# Design review: a minibinder against citrate lyase acyl carrier protein

The target was the citrate lyase acyl carrier protein from Nitrobacter.

Target sequence: MSSWTLGARKPLQGDGLEIDITIDGGDPLTLDTLEAETLEAGLGKALAGIDNASGRISCVNAATQIIVAVDKVTVASLRYEKAERLRGHLKELLAGKGTEFSDSGAVEDQPHTSVP

Starting binder: SRPTLLEGIEDPHRAFVREYREAVAAGASKAELRRFLRGPKIFRRFLRNYVKYDGLSPEDARKTRRLIRILDEVIADLERRLRA

This is the structural model for those sequences.
Amino acid sequence: MSSWTLGARKPLQGDGLEIDITIDGGDPLTLDTLEAETLEAGLGKALAGIDNASGRISCVNAATQIIVAVDKVTVASLRYEKAERLRGHLKELLAGKGTEFSDSGAVEDQPHTSVP
Amino acid sequence: SRPTLLEGIEDPHRAFVREYREAVAAGASKAELRRFLRGPKIFRRFLRNYVKYDGLSPEDARKTRRLIRILDEVIADLERRLRA
Repeated sequence: MSSWTLGARKPLQGDGLEIDITIDGGDPLTLDTLEAETLEAGLGKALAGIDNASGRISCVNAATQIIVAVDKVTVASLRYEKAERLRGHLKELLAGKGTEFSDSGAVEDQPHTSVP
Repeated sequence: SRPTLLEGIEDPHRAFVREYREAVAAGASKAELRRFLRGPKIFRRFLRNYVKYDGLSPEDARKTRRLIRILDEVIADLERRLRA
């Protein structure tokens, strides 16, 4: 796992914010504001060596990487440095400081559409 | 679709073990080897709790216990090298 993007949007109904996370160009994972706050806090705890699960979200320190799972499905496996950047940008989105961030290596930044 | 949590654990576990073995084979100093110590202990603690509290199928429990045994071996080898 080497890349991710974040986007924030207002839903058509309601006042909250929805956070879309795309990992390696896969299907977007959508979190509401509370879930995004849970993920931000969970990444911080896991980086400090405290594995955690709250609601749909689990963050696990796997020696050299942080595993993020949602509904017990692994959605990301991030080296510590990338996990720190994801956490930082989540904080920025939650504070209203921007609407889109990405962290990719040398890979393409467009999502895959389908397997031919 | 995306892998389950257990399936997602196997790749980082394999990567850690490979990285440790490569460091040993390359003649890593004690200072370099000390970097490997805390991570696997944290990971092993997770796996021990995971197998105990998640109600895994017998097959998944056996897989998880094998992952724990491998980390036990790495930690023991690492600690032995740090004492030498």

All structures and changes in binding described here were computed predictions, and none was checked by experiment.

## 1. Gly39Lys

Gly39, in the binder's second helix, only grazed target Ala63. The lysine mutant came out far behind the starting design in the prediction. It could not be placed reliably on the target, perhaps because a long side chain was hard to accommodate here in this version of the binder.

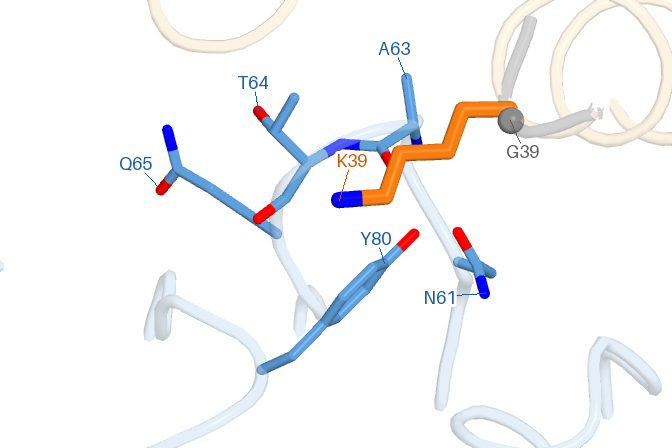
Gly39Lys overlaid on the earlier pose near target Ala63 and Tyr80, with the old residue gray, the new orange and target residues blue. Each close-up shows one of several predicted models, with close polar atoms joined by dashes; some don't hold up in repeat predictions, and the text doesn't count them.

## 2. Pro3Ile + Glu19Lys

Pro3, in the binder's opening loop, shared a backbone hydrogen bond with target Thr74, while Glu19 in the first helix formed a salt bridge with target Arg79. The prediction put this mutant far behind, with no dependable pose. Lysine might have repelled the arginine, but neither mutation was tested alone.

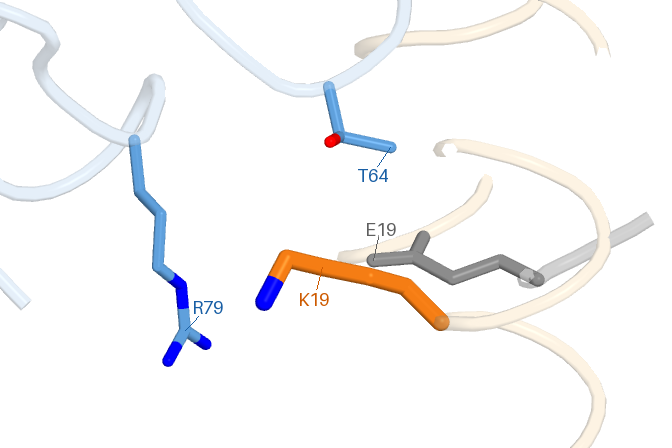
Glu19Lys beside target Thr64 and Arg79.

## 3. Arg2Ser

Binder Arg2 hydrogen-bonded to the backbone of target Asp27 and Val75 and lay against Val73 and Val75. With serine, the design fell far behind in the prediction and had no clear binding mode. Serine was probably too short to reach those partners from the opening loop.

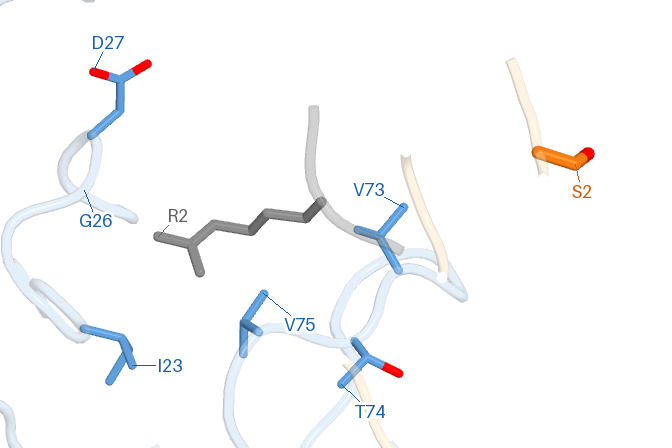
Arg2Ser overlaid on the earlier pose near target Asp27, Val73 and Val75.

## 4. Phe43Met

Phe43, in the binder's second helix, rested on target Ala62. Methionine came out far behind in the prediction, leaving the starting design as the incumbent. No trustworthy pose emerged, suggesting that a flexible hydrophobic chain could not replace the flat ring.

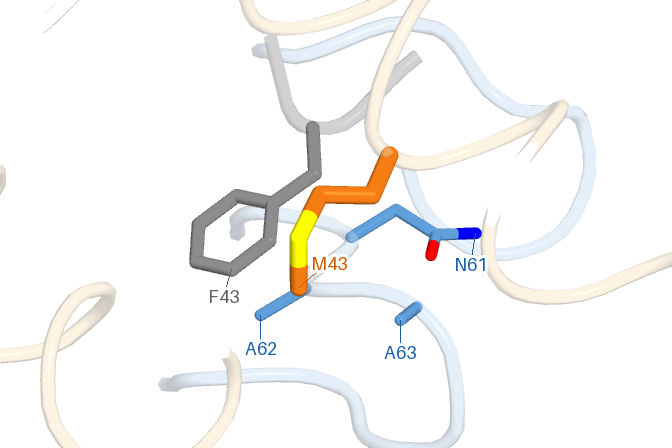
Phe43Met beside target Asn61, Ala62 and Ala63.

## 5. Ala15Glu + Asp72Glu

Binder Ala15, in the first helix, brushed target Gln65, and binder Asp72, in the third, had no lasting target contact. The pair came out ahead in the prediction and became the incumbent. Glu15 hydrogen-bonded to target Gln65 and formed a salt bridge with target Arg79. Those bonds offered a plausible explanation, although Glu72, still without a steady partner, might have contributed indirectly.

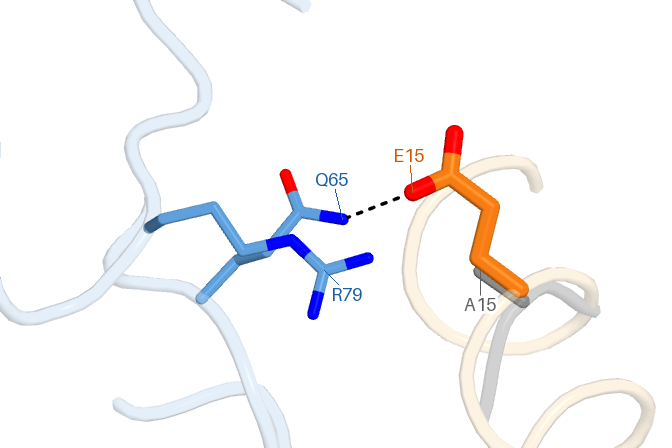
Ala15Glu beside target Gln65 and Arg79.

## 6. Gly39Arg

Binder Gly39 still made only glancing contact with target Ala63. Arginine left the mutant far behind the incumbent in the prediction. As with lysine, the placement was uncertain, so this background might have had difficulty accommodating a long, positive side chain here.

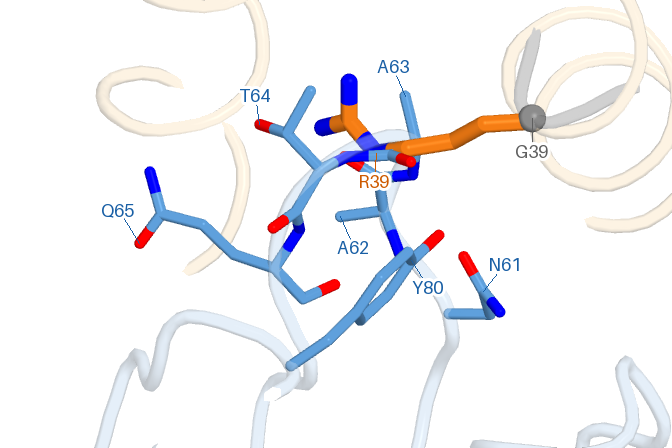
Gly39Arg overlaid on the earlier pose near target Ala63 and Tyr80.

## 7. Glu15Ala

This reversion removed binder Glu15's bonds to target Gln65 and Arg79 while retaining binder Glu72. It came out far behind in the prediction, without a reliable pose. Asp72Glu alone was therefore insufficient, which pointed to Glu15 as the source of mutant 5's gain.

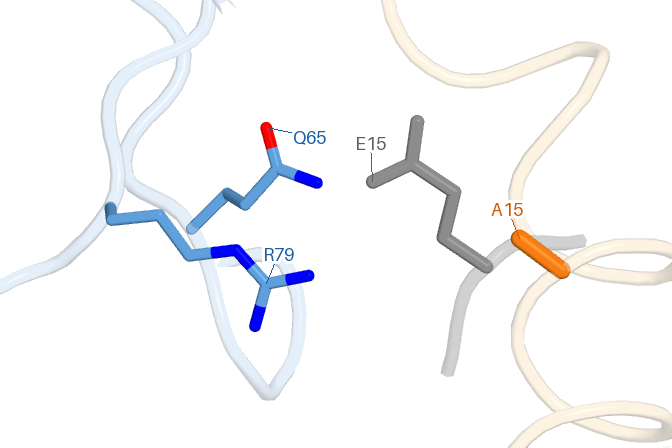
Glu15Ala overlaid on the earlier pose near target Gln65 and Arg79.

## 8. Pro3Lys

Binder Pro3 met target Thr74 through a hydrogen bond between their backbones. Lysine moved the design ahead in the prediction and was carried forward. The same bond persisted, so the contacts did not explain the gain. Removing proline's ring might have let the loop settle more comfortably.

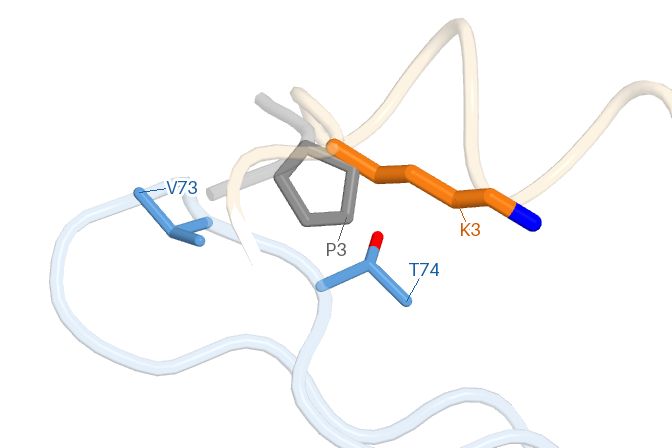
Pro3Lys beside target Val73 and Thr74.

## 9. Gly39Arg

In the incumbent carrying Lys3, binder Gly39 lightly touched target Ala63 and Tyr80. The arginine mutant came out ahead in the prediction and took over as incumbent. Arg39 hydrogen-bonded to the backbone of target Ala63 and packed against both that residue and Tyr80. Binder Ile9 gained contact with target Ile67, and binder Pro12 with target Ala62 and Thr64, while binder Glu19 lost its bridge to target Arg79.

Only Lys3 distinguished this design from mutant 6. The altered loop might have shifted how the binder sat, giving arginine room to lie against the tyrosine ring.

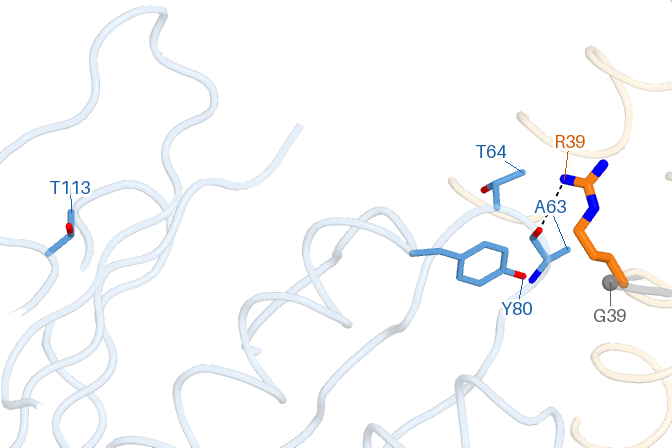
Gly39Arg beside target Ala63, Thr64 and Tyr80.

## 10. Leu5Tyr

Leu5, at the start of the binder's first helix, sat against target Ala69 and shared a backbone hydrogen bond with target Lys72. Tyrosine finished far behind in the prediction. No convincing complex emerged, possibly because the larger ring crowded the site and disturbed the backbone pairing.

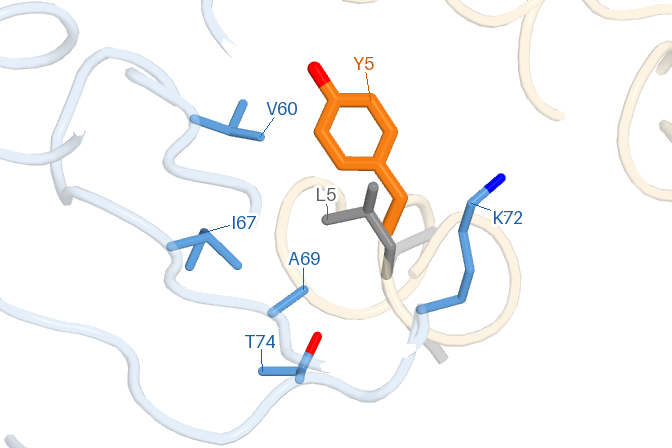
Leu5Tyr overlaid on the earlier pose near target Ala69 and Lys72.

## 11. Phe16Val

Phe16, in the binder's first helix, covered target Ala63 and Thr64. The prediction placed the valine mutant far behind and left its pose unresolved. Valine probably lacked the reach to cover this target loop, and its branched shape might also have suited the helix poorly.

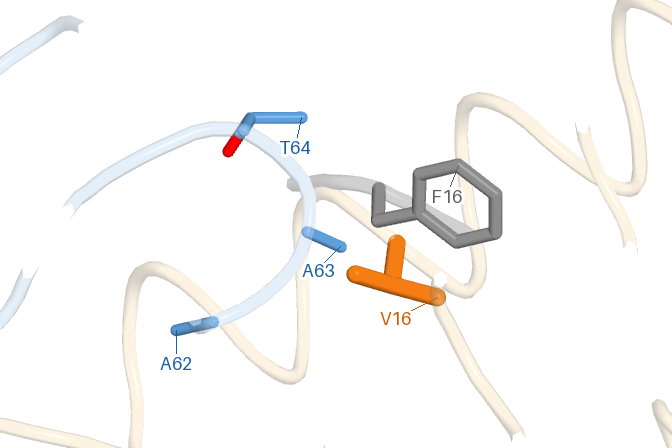
Phe16Val beside target Ala62, Ala63 and Thr64.

## 12. Pro12Gly + Glu15Ile + Pro40Ala + Ala76Arg

In the binder's first helix, Pro12 touched target Ala62, Gln65 and Ile67, and its backbone hydrogen-bonded to Thr64. Binder Glu15 bonded to target Thr64, Gln65 and Arg79. Pro40 and Ala76, in the binder's second and third helices, had no steady target partners. Together, the mutations came out ahead in the prediction, and all four were kept.

Gly12 only skimmed the target, and Ile15 packed against target Gln65. Binder Glu19 regained its bridge to target Arg79 and leaned on Thr64. Binder Phe46 gained contact with target Asp51, while binder Ile9 left target Ile67. Removing two helical prolines might have let the helices reseat, but no single mutation could be credited.

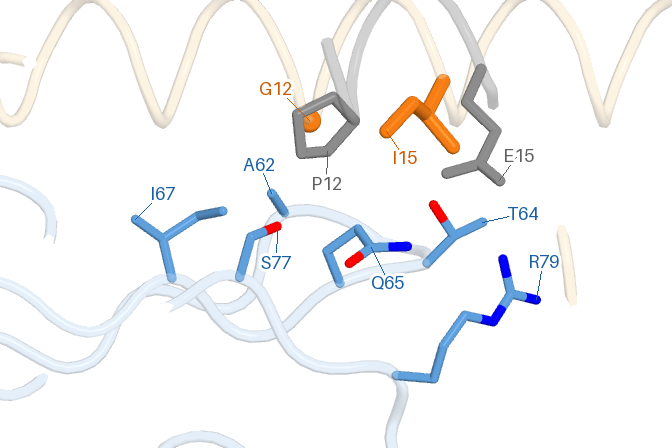
Pro12Gly + Glu15Ile near target Thr64, Gln65, Ile67 and Arg79.

## 13. Phe46Lys

Phe46, in the binder's second helix, lay across target Asp51 and Val60. Lysine came out behind in the prediction. It formed a salt bridge with target Asp51 and a hydrogen bond to the backbone of Asn61, but gave up Val60. Binder Phe16, Arg39 and Ile42 also lost packing against target Thr64, Tyr80 and Gly49, respectively. The new polar bonds apparently did not repay the lost packing.

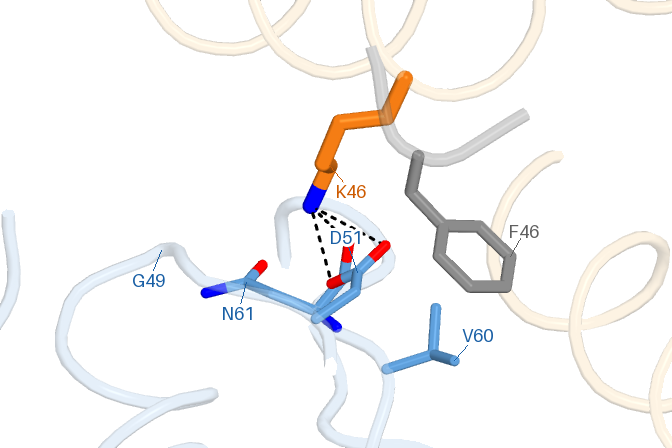
Phe46Lys beside target Asp51, Val60 and Asn61.

## 14. Phe43His

Binder Phe43 now rested on both target Ala62 and Ala63. In the prediction, histidine fell far behind the incumbent. It kept both contacts and added a hydrogen bond to the backbone of target Asn61. However, binder Arg45 and Asp54 lost their respective salt bridges to target Asp51 and Lys72, and binder Glu19 stopped packing against target Thr64. A polar ring probably suited the two alanines poorly.

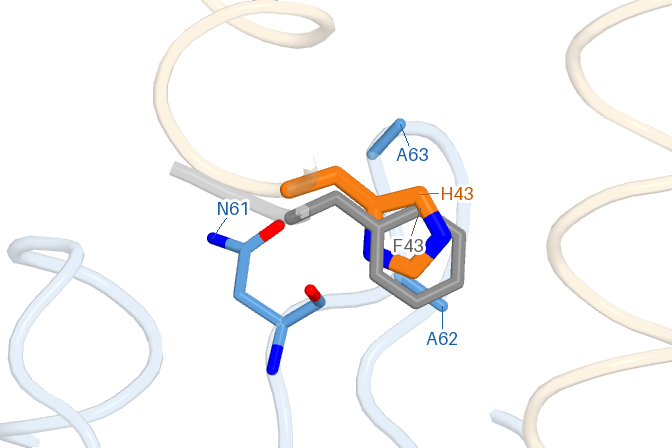
Phe43His beside target Asn61, Ala62 and Ala63.

## 15. Lys3Tyr + Gly8Met

Binder Lys3 lay against target Thr74 and paired with its backbone, while Gly8 in the first helix scarcely reached target Ile67 and Thr74. This mutant came out far behind in the prediction and could not be positioned with confidence. Added bulk at either site might have pushed the paired backbones apart.

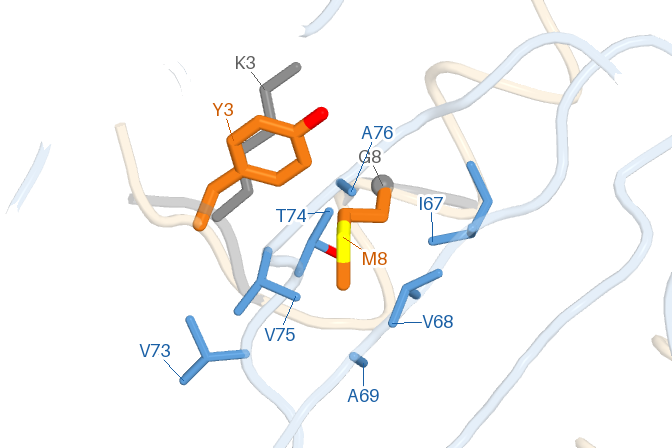
Lys3Tyr + Gly8Met overlaid on the earlier pose near target Ile67 and Thr74.

## 16. Ile15Ala + Arg39Gly

Binder Ile15 packed against target Gln65, and binder Arg39 against target Ala63 and Tyr80. Restoring both starting residues came out about level in the prediction, and the incumbent stayed. Ala15 and Gly39 kept only faint contact with target Gln65 and Ala63, respectively. The larger side chains seemed dispensable by this stage, although opposing effects could have cancelled.

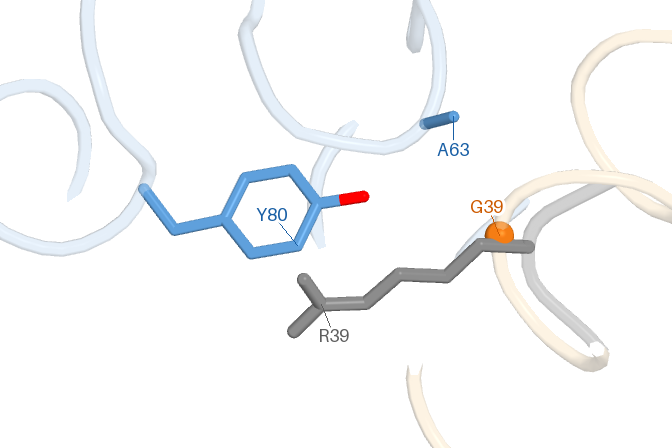
Arg39Gly beside target Ala63 and Tyr80.

## The final design and what the target favored

Mutant 12 was the best design, far ahead of the start in the prediction. It carried Pro3Lys + Pro12Gly + Ala15Ile + Gly39Arg + Pro40Ala + Asp72Glu + Ala76Arg.

Final binder: SRKTLLEGIEDGHRIFVREYREAVAAGASKAELRRFLRRAKIFRRFLRNYVKYDGLSPEDARKTRRLIRILEEVIRDLERRLRA

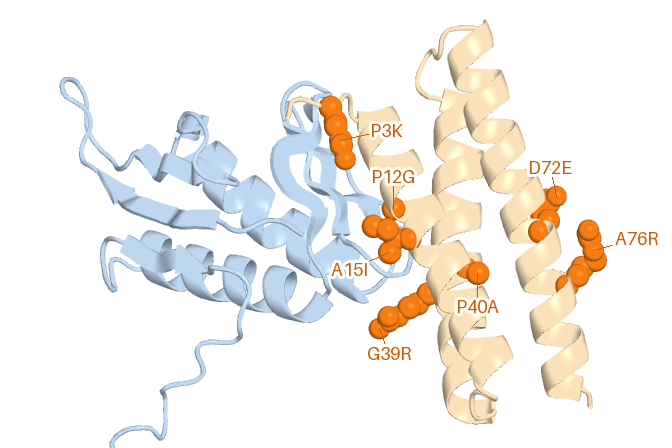
The final complex, with the target pale blue, the binder pale orange and side chains that differ from the start as orange spheres.

The predictions favored a binder whose backbone at positions 3 to 5 hydrogen-bonded to target Lys72 and Thr74, with a long arginine at 2, lysine rather than proline at 3, and leucine at 5. They also favored phenylalanines at binder positions 16, 43 and 46, covering target Val60 and Ala62 to Thr64. Around that packing, binder Glu19, Arg45 and Asp54 formed salt bridges with target Arg79, Asp51 and Lys72, respectively, although none was mutated alone.

The predictions disfavored shortening binder Arg2, introducing bulky rings along the paired backbone, and replacing the phenylalanines with smaller, flexible or polar residues, even when new hydrogen bonds formed. Preferences at binder positions 15 and 39 depended on the surrounding sequence, which made both worth retesting after changes elsewhere.